The binder covers a surface of the bacterial protein RsbW made up of an acidic helix, a largely hydrophobic helix, the loop leading into the latter, and the edges of nearby strands.

Target sequence: MNDTVNLSLPSKPEYVSVARLTASFVANKMGFDIEAIEDIKLAVGEACNNAVLHSGSKDTYNLEFRQSEETLFVEIKDFGNGFNFSDYHEPSLEDPQESGLGLFIIKSLMDEVVVETEKGSGTKIIMSKIVE

Starting binder, a 94-residue helical minibinder: HRRRRRRRERRRRKQENHREALDYAEKLLKKFEKKIDAGDYDDDEREYMENSLRRMERALKRILKSDDNVYEEYVRRLLKFIRKLLKQLEEQSN

Structure prediction before any mutation:
Amino acid sequence: MNDTVNLSLPSKPEYVSVARLTASFVANKMGFDIEAIEDIKLAVGEACNNAVLHSGSKDTYNLEFRQSEETLFVEIKDFGNGFNFSDYHEPSLEDPQESGLGLFIIKSLMDEVVVETEKGSGTKIIMSKIVE
Amino acid sequence: HRRRRRRRERRRRKQENHREALDYAEKLLKKFEKKIDAGDYDDDEREYMENSLRRMERALKRILKSDDNVYEEYVRRLLKFIRKLLKQLEEQSN
Repeated sequence: MNDTVNLSLPSKPEYVSVARLTASFVANKMGFDIEAIEDIKLAVGEACNNAVLHSGSKDTYNLEFRQSEETLFVEIKDFGNGFNFSDYHEPSLEDPQESGLGLFIIKSLMDEVVVETEKGSGTKIIMSKIVE
Repeated sequence: HRRRRRRRERRRRKQENHREALDYAEKLLKKFEKKIDAGDYDDDEREYMENSLRRMERALKRILKSDDNVYEEYVRRLLKFIRKLLKQLEEQSN
């Protein structure tokens, strides 16, 4: 039983809760403990907030939750304009959603994180965590 | 041997991610400190700083509990810094 859950969410802050609830369900089913589930939910929230911020005029962004053995993979893909990855290394006080803080929070909570972004192609964040 | 190598690589990458997170957090905390010390912020900036501080605090506490953490002293110093700034923000809003 190799389960994959796919979501297409409106690019609006109020729908991020759907992503977090789905993360909670999938992670719980995989046997993550309460603290790990909270870490996964927080990381998903940060990635979704980033997707909402960078979507531009696009209506939706996509999530995929995939189990591979004892590893949860979560992919968040937006269809915005993409960005210059170097911007995440310098804190900004003027735009809470554009700071690199979200990405570094994700790095603090998940086991592996990959960001793929190109101008005109949107941004993809792929994160994973192993069941302990 | 492959399993052991993969686990060692994953641990190394996780530790590098923690270091990057700590370095970023320290830079941001220093910027917040300057703003708070000078009282040079409006209500939106205060809310941004407070939310950011609480998010950093939660992430740092998770790093501190990680079995792979080799930055305990650094993490504890940044947590102390965060708590100091949160207290200053509270005092200035009253």

The structures and binding effects described here may be plausible, but all are computed rather than measured. Each step edits the running best, initially the starting design. Residues belong to the binder unless marked as the target's.

## Step 1

What's the binding verdict on F32L/R55T/R62N?

Prediction: Unfavorable, with far weaker binding. Originally, Phe32 rests on target Leu93, while Arg55 and Arg62 form salt bridges with target Glu46 and Asp39. The edited binder cannot be placed reliably, so its contacts offer no explanation.

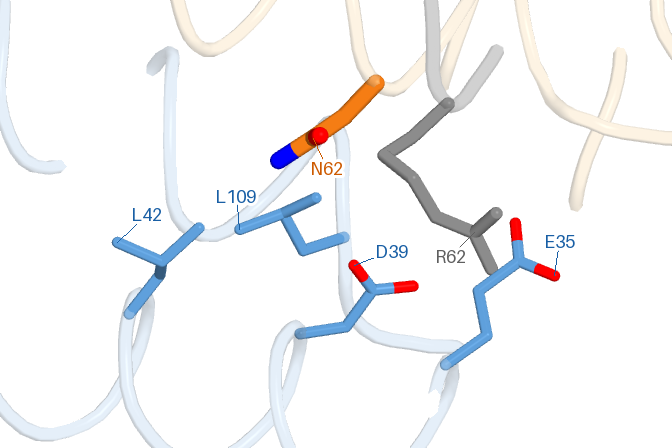
R62N is shown near target Glu35 and Asp39, with the old side chain gray, the new one orange and target residues blue. Here and below, any dashes link polar atoms that lie close in one sampled model; the text follows the consensus of the predictions, so the two can differ.

## Step 2

Is binding increased, decreased or unchanged by R10P/S52V/R62N?

Prediction: Greatly decreased. No dependable binding arrangement emerges. Proline may disrupt the first helix where Arg10 meets target Ile130, and Asn62 lacks the charge to pair with target Asp39. R62N appears in both losses so far, but never alone.

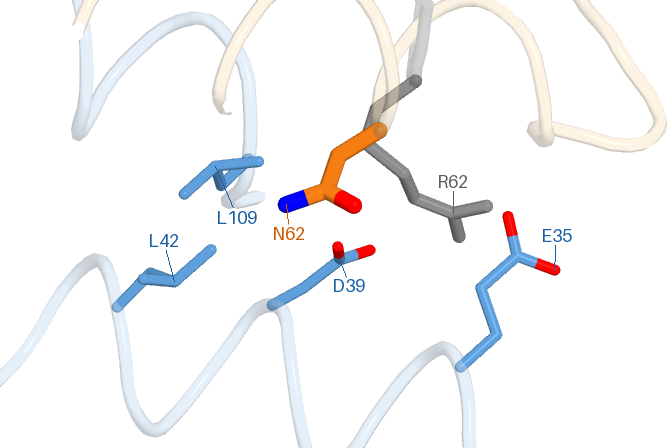
R62N is shown with target Glu35, Asp39, Leu42 and Leu109.

## Step 3

Is the interaction likely to be reinforced by N17L/Y48V/A59Q?

Prediction: No, it is likely to be severely undermined. Asn17, Tyr48 and Ala59 lie against target Lys107, Pro96 and Ile105, respectively. A long polar glutamine may suit that isoleucine poorly, but the edited binder's placement is too uncertain to tell.

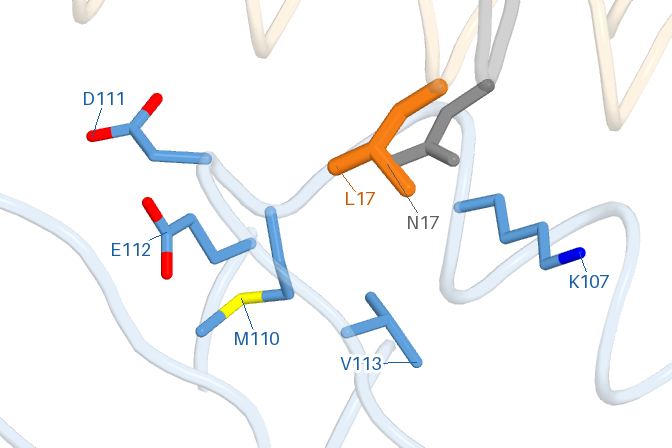
N17L is shown near target Lys107, Asp111 and Glu112.

## Step 4

Consider K27R/R55G/R58H. Does it raise, lower or preserve binding?

Prediction: It preserves binding. Arg27 still touches target Pro91 and adds a hydrogen bond to the backbone of target His89, while His58 stays on target Leu42. Gly55 gives up the salt bridge to target Glu46, suggesting that this pair is dispensable or compensated for. The starting design remains the running best.

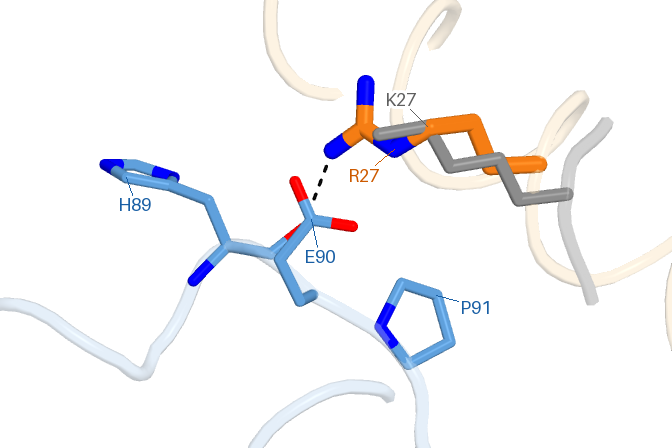
K27R is shown with target His89, Glu90 and Pro91.

## Step 5

Does E20D/Y24F strengthen the binder's hold on the target?

Prediction: Yes, binding strengthens. The shorter Asp20 keeps the salt bridge to target Lys107. Phe24 loses tyrosine's hydrogen bonds to the target backbone but remains among target Pro91, Gly100, Leu101 and Phe104. Ala25 and Met56 now reach target Phe104, suggesting a snugger fit, though neither edit is isolated. Both are carried forward.

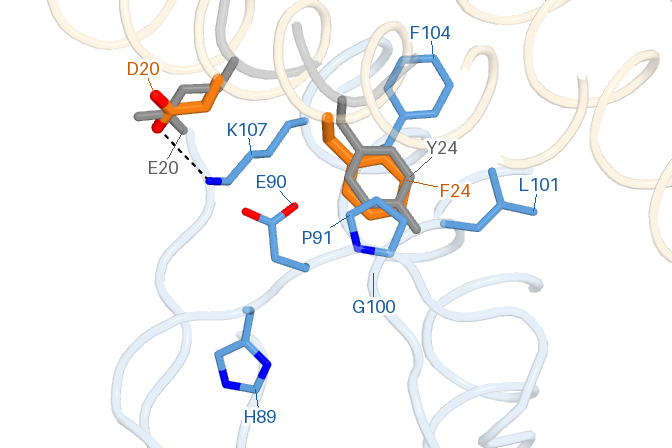
E20D/Y24F is shown with target Pro91, Leu101, Phe104 and Lys107.

## Step 6

What's the binding verdict on R13K/A21F/A59V?

Prediction: Favorable, with far stronger binding. Where Ala21 touches only target Phe104, Phe21 spans target Phe104 and Ile105. From the second helix, Val59 keeps contact with that isoleucine, though not with target Phe104. Lys13 loses the salt bridge to target Glu112, while Arg10 gains one with target Glu132. Fuller burial of the hydrophobic helix plausibly helps, but the edits share the credit, and all are carried forward.

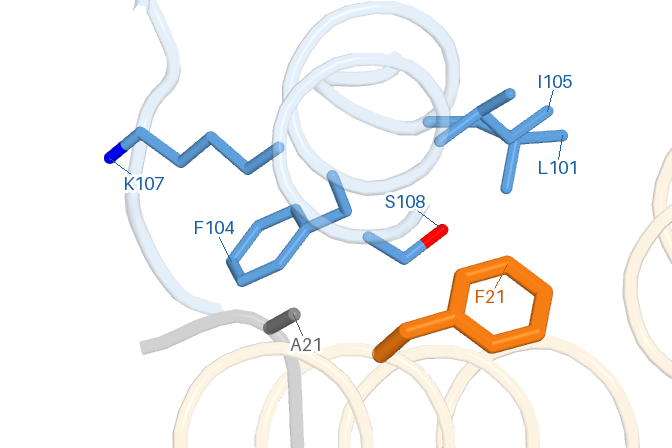
A21F is shown with target Phe104, Ile105 and Ser108.

## Step 7

Is binding increased, decreased or unchanged by F81L/I82V?

Prediction: Essentially unchanged. These third-helix positions make no lasting target contact before or after. His18 loses its hydrogen bond to the backbone of target Ser108 at little apparent cost. The edits are not kept.

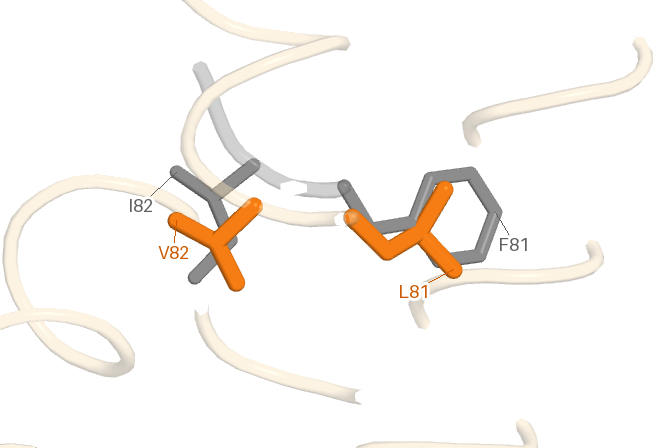
F81L/I82V is shown, with no target residue near enough to draw.

## Step 8

Is the interaction likely to be reinforced by F24Q/K31F/S52Y?

Prediction: No, it is likely undermined. Gln24 touches target Tyr88 and Phe104 but lets go of target Pro91, Gly100 and Leu101. Phe31 gains packing on target Pro91 and Leu93, and Tyr52 hydrogen-bonds to the backbone of target Leu101. Losing the ring at position 24 may outweigh these additions.

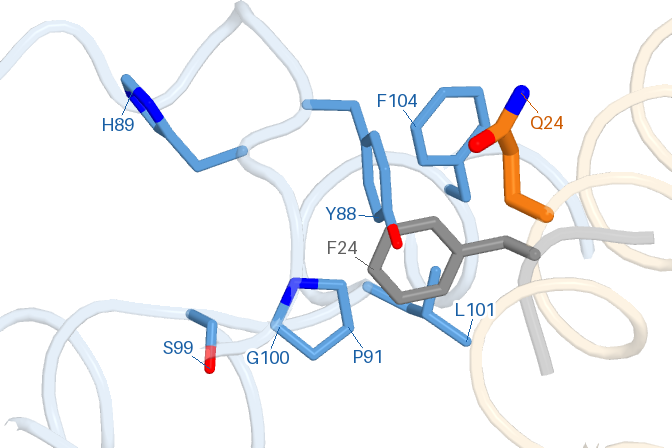
F24Q is shown with target Tyr88, Pro91, Leu101 and Phe104.

## Step 9

Consider K14H/D23E/L29A. Does it raise, lower or preserve binding?

Prediction: It preserves binding. Lys14 sits near the like-charged target Lys129, whereas His14 hydrogen-bonds to target Asp111. That looks attractive, but His18 again loses its hydrogen bond. Positions 23 and 29 stay off the interface, and the running best stands.

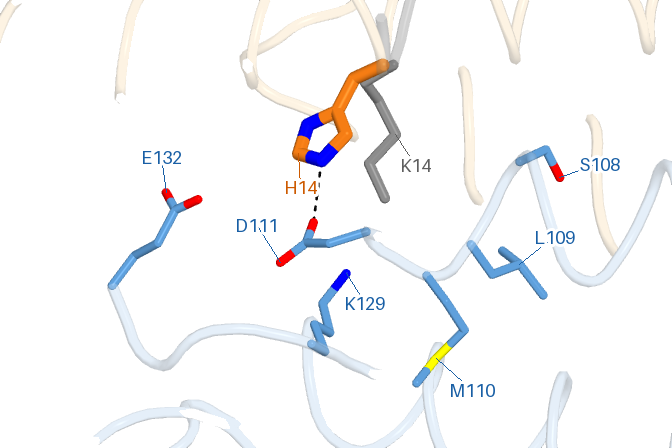
K14H is shown with target Asp111, Lys129 and Glu132.

## Step 10

Does R4A/K14H strengthen the binder's hold?

Prediction: No, binding stays roughly where it was. His14 again bonds to target Asp111, and position 4 has no lasting contact either way. Two similar results suggest that the repulsion at Lys14 costs little. Neither edit is kept.

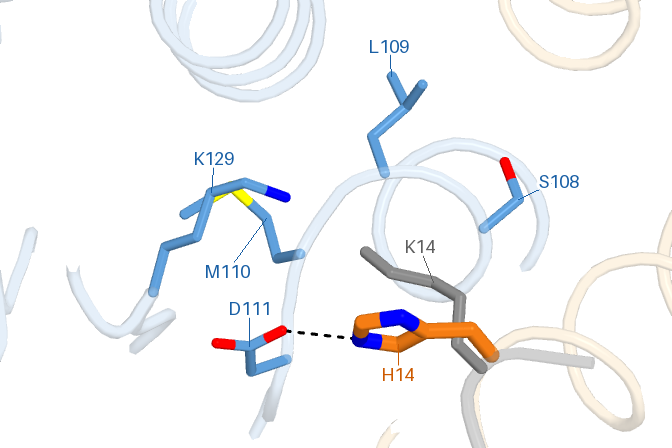
K14H is shown with target Ser108, Asp111 and Lys129.

## Step 11

What's the binding verdict on Y48S/R58K?

Prediction: Indifferent, with no real change. Tyr48 leans on target Pro96 and hydrogen-bonds to target Ser99, while Ser48 bonds to target Glu98 instead, perhaps an even trade. Lys58 covers target Leu42 as arginine does. The running best stands.

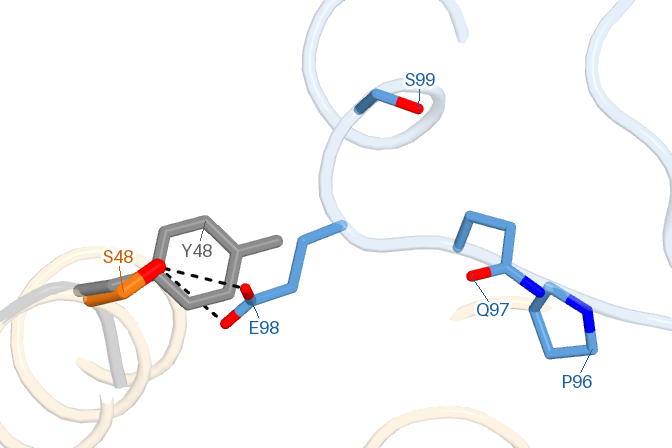
Y48S is shown with target Pro96, Glu98 and Ser99.

## Step 12

Is binding increased, decreased or unchanged by F21L/K34M?

Prediction: About unchanged. Leu21 retains the contacts with target Phe104 and Ile105 and adds target Ser108, so hydrophobic bulk seems sufficient without a ring. Position 34 stays clear of the target. The edits are not kept.

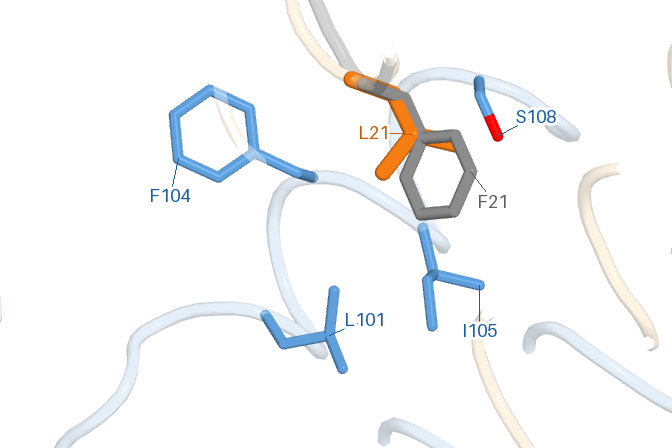
F21L is shown with target Phe104, Ile105 and Ser108.

## Step 13

Is the interaction likely to be reinforced by Y48F/R58A?

Prediction: No, it is likely left as is. Phe48 loses tyrosine's hydrogen bond but lies against target Leu93, Pro96 and Ser99. Ala58 no longer reaches target Leu42, suggesting that this contact is peripheral. The running best stands.

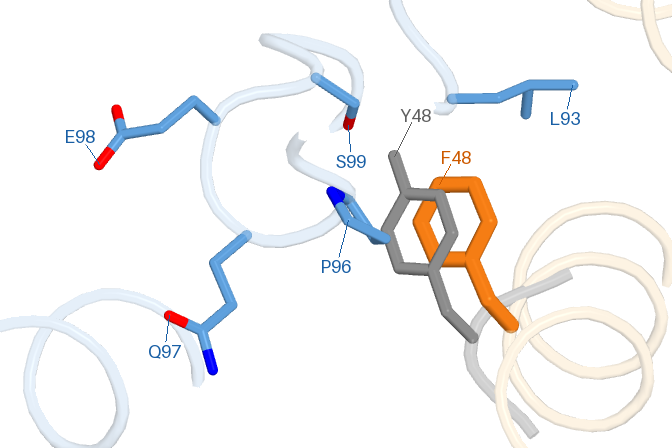
Y48F is shown with target Leu93, Pro96 and Ser99.

## Step 14

Consider K14V/K35D/R55Y. Does it raise, lower or preserve binding?

Prediction: It lowers binding sharply. Tyr55 replaces the salt bridge to target Glu46 with a hydrogen bond and shifts from target Leu101 to Ile105. Phe21 loses target Ile105, and Phe24 loses target Gly100. Since glycine is tolerated in step 4, crowding by the ring seems likelier than lost charge alone. Val14, which grazes target Met110 and Asp111, and Asp35, which leaves target Leu93, may also contribute.

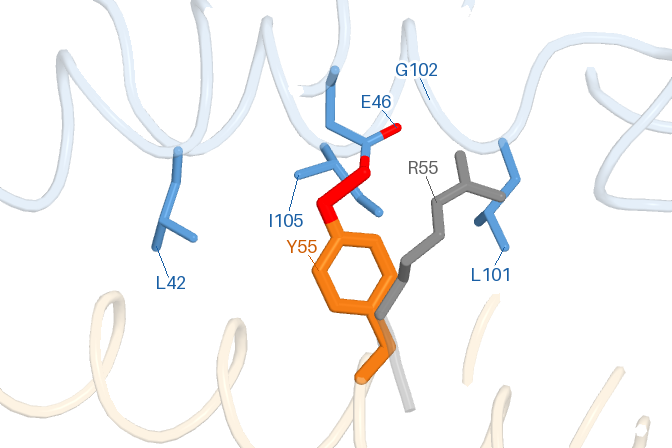
R55Y is shown with target Glu46, Leu101 and Ile105.

## Step 15

Does K14L/E45D strengthen the binder's hold?

Prediction: No, binding stays about level. Leu14 removes the charge near target Lys129 and rests on target Ser108, while position 45 remains out of contact. Elsewhere, Leu28 and Tyr48 lose their packing on target Pro91 and Pro96. Neither edit is kept.

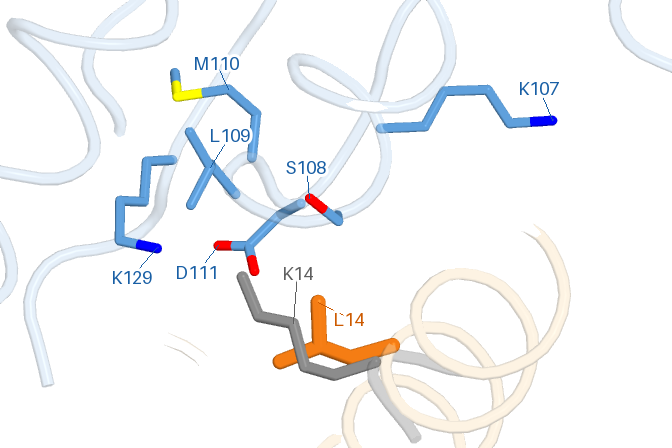
K14L is shown with target Ser108, Asp111 and Lys129.

## Step 16

What's the binding verdict on R8E/F24Y?

Prediction: Indifferent, with little change. Tyr24 keeps phenylalanine's packing and adds a hydrogen bond to the backbone of target Gly100, while position 8 is off the interface. The ring appears to matter more than the hydroxyl, which cautions against crediting step 5 to Y24F alone. The running best stands.

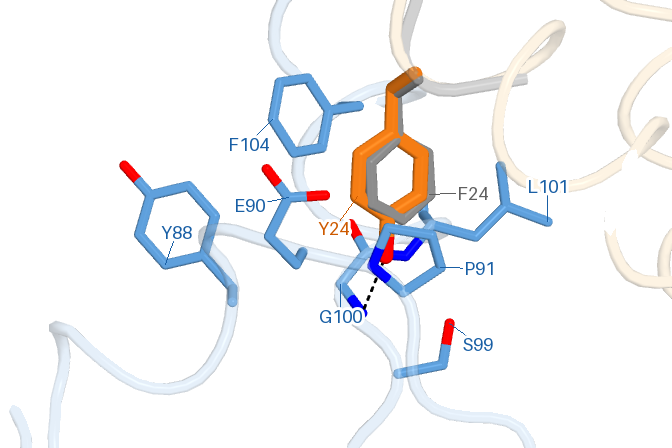
F24Y is shown with target Pro91, Gly100, Leu101 and Phe104.

## Step 17

Is binding increased, decreased or unchanged by R7I/R55E/K65I?

Prediction: Decreased. Glu55 touches target Ile105 but puts a negative charge beside target Glu46, arginine's former partner. Repulsion is the likeliest cause, since Ile7 loses only a glancing contact with target Glu132 and position 65 merely brushes target Glu35 either way.

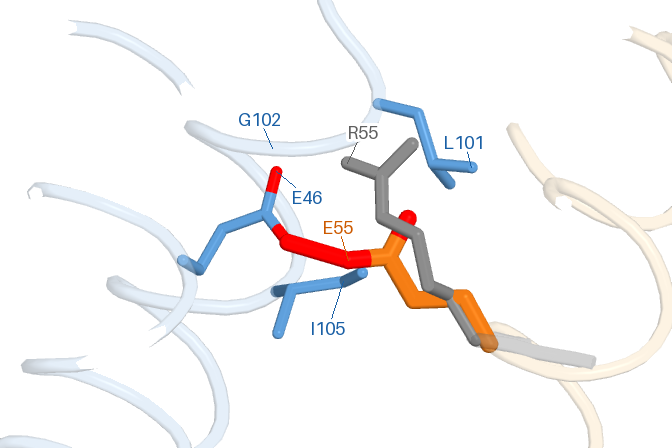
R55E is shown with target Glu46, Leu101 and Ile105.

## Step 18

Is the interaction likely to be reinforced by K27V/K34Y/K35L?

Prediction: No, it is likely left as is. Val27 stays on target Pro91 but drops lysine's salt bridge to target Glu90, which may therefore contribute little. Tyr34 and Leu35 make no lasting target contact. The edits are not kept.

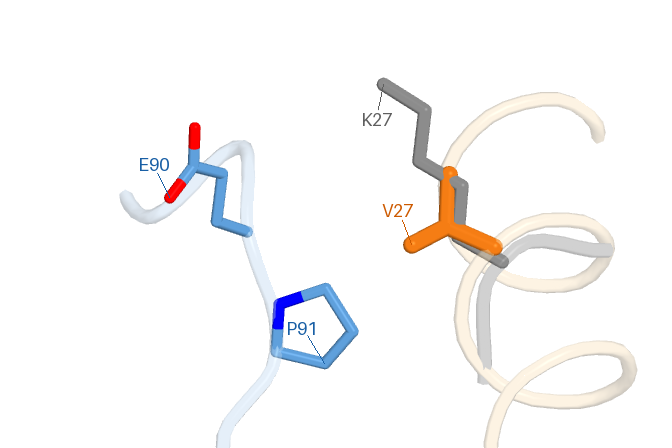
K27V is shown with target Glu90 and Pro91.

## What the predictions favor

The overall best design comes from step 6, carries R13K/E20D/A21F/Y24F/A59V, and is predicted to bind far better than the start.

Final sequence: HRRRRRRRERRRKKQENHRDFLDFAEKLLKKFEKKIDAGDYDDDEREYMENSLRRMERVLKRILKSDDNVYEEYVRRLLKFIRKLLKQLEEQSN

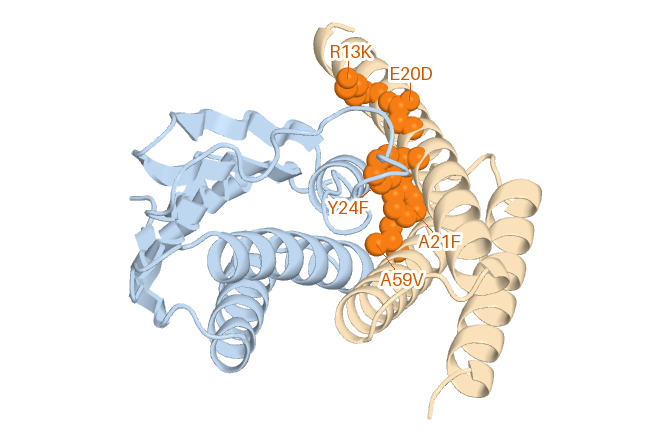
The whole final complex is shown with the target pale blue, the binder pale orange and side chains that differ from the start as orange spheres.

The predictions favor hydrophobic cover over target Leu101, Phe104 and Ile105: an aromatic ring at binder position 24, phenylalanine or leucine at 21, and a compact nonpolar residue such as valine at 59. Beside this core, they favor Arg55 facing target Glu46 and Arg62 facing target Glu35 and Asp39. Positions 14, 27, 48 and 58 appear more forgiving.

Because the edits come in groups, the cautions are inferences: avoid glutamine at 24 or 59, an acid or bulky ring at 55, loss of positive charge at 62, and proline within the first helix.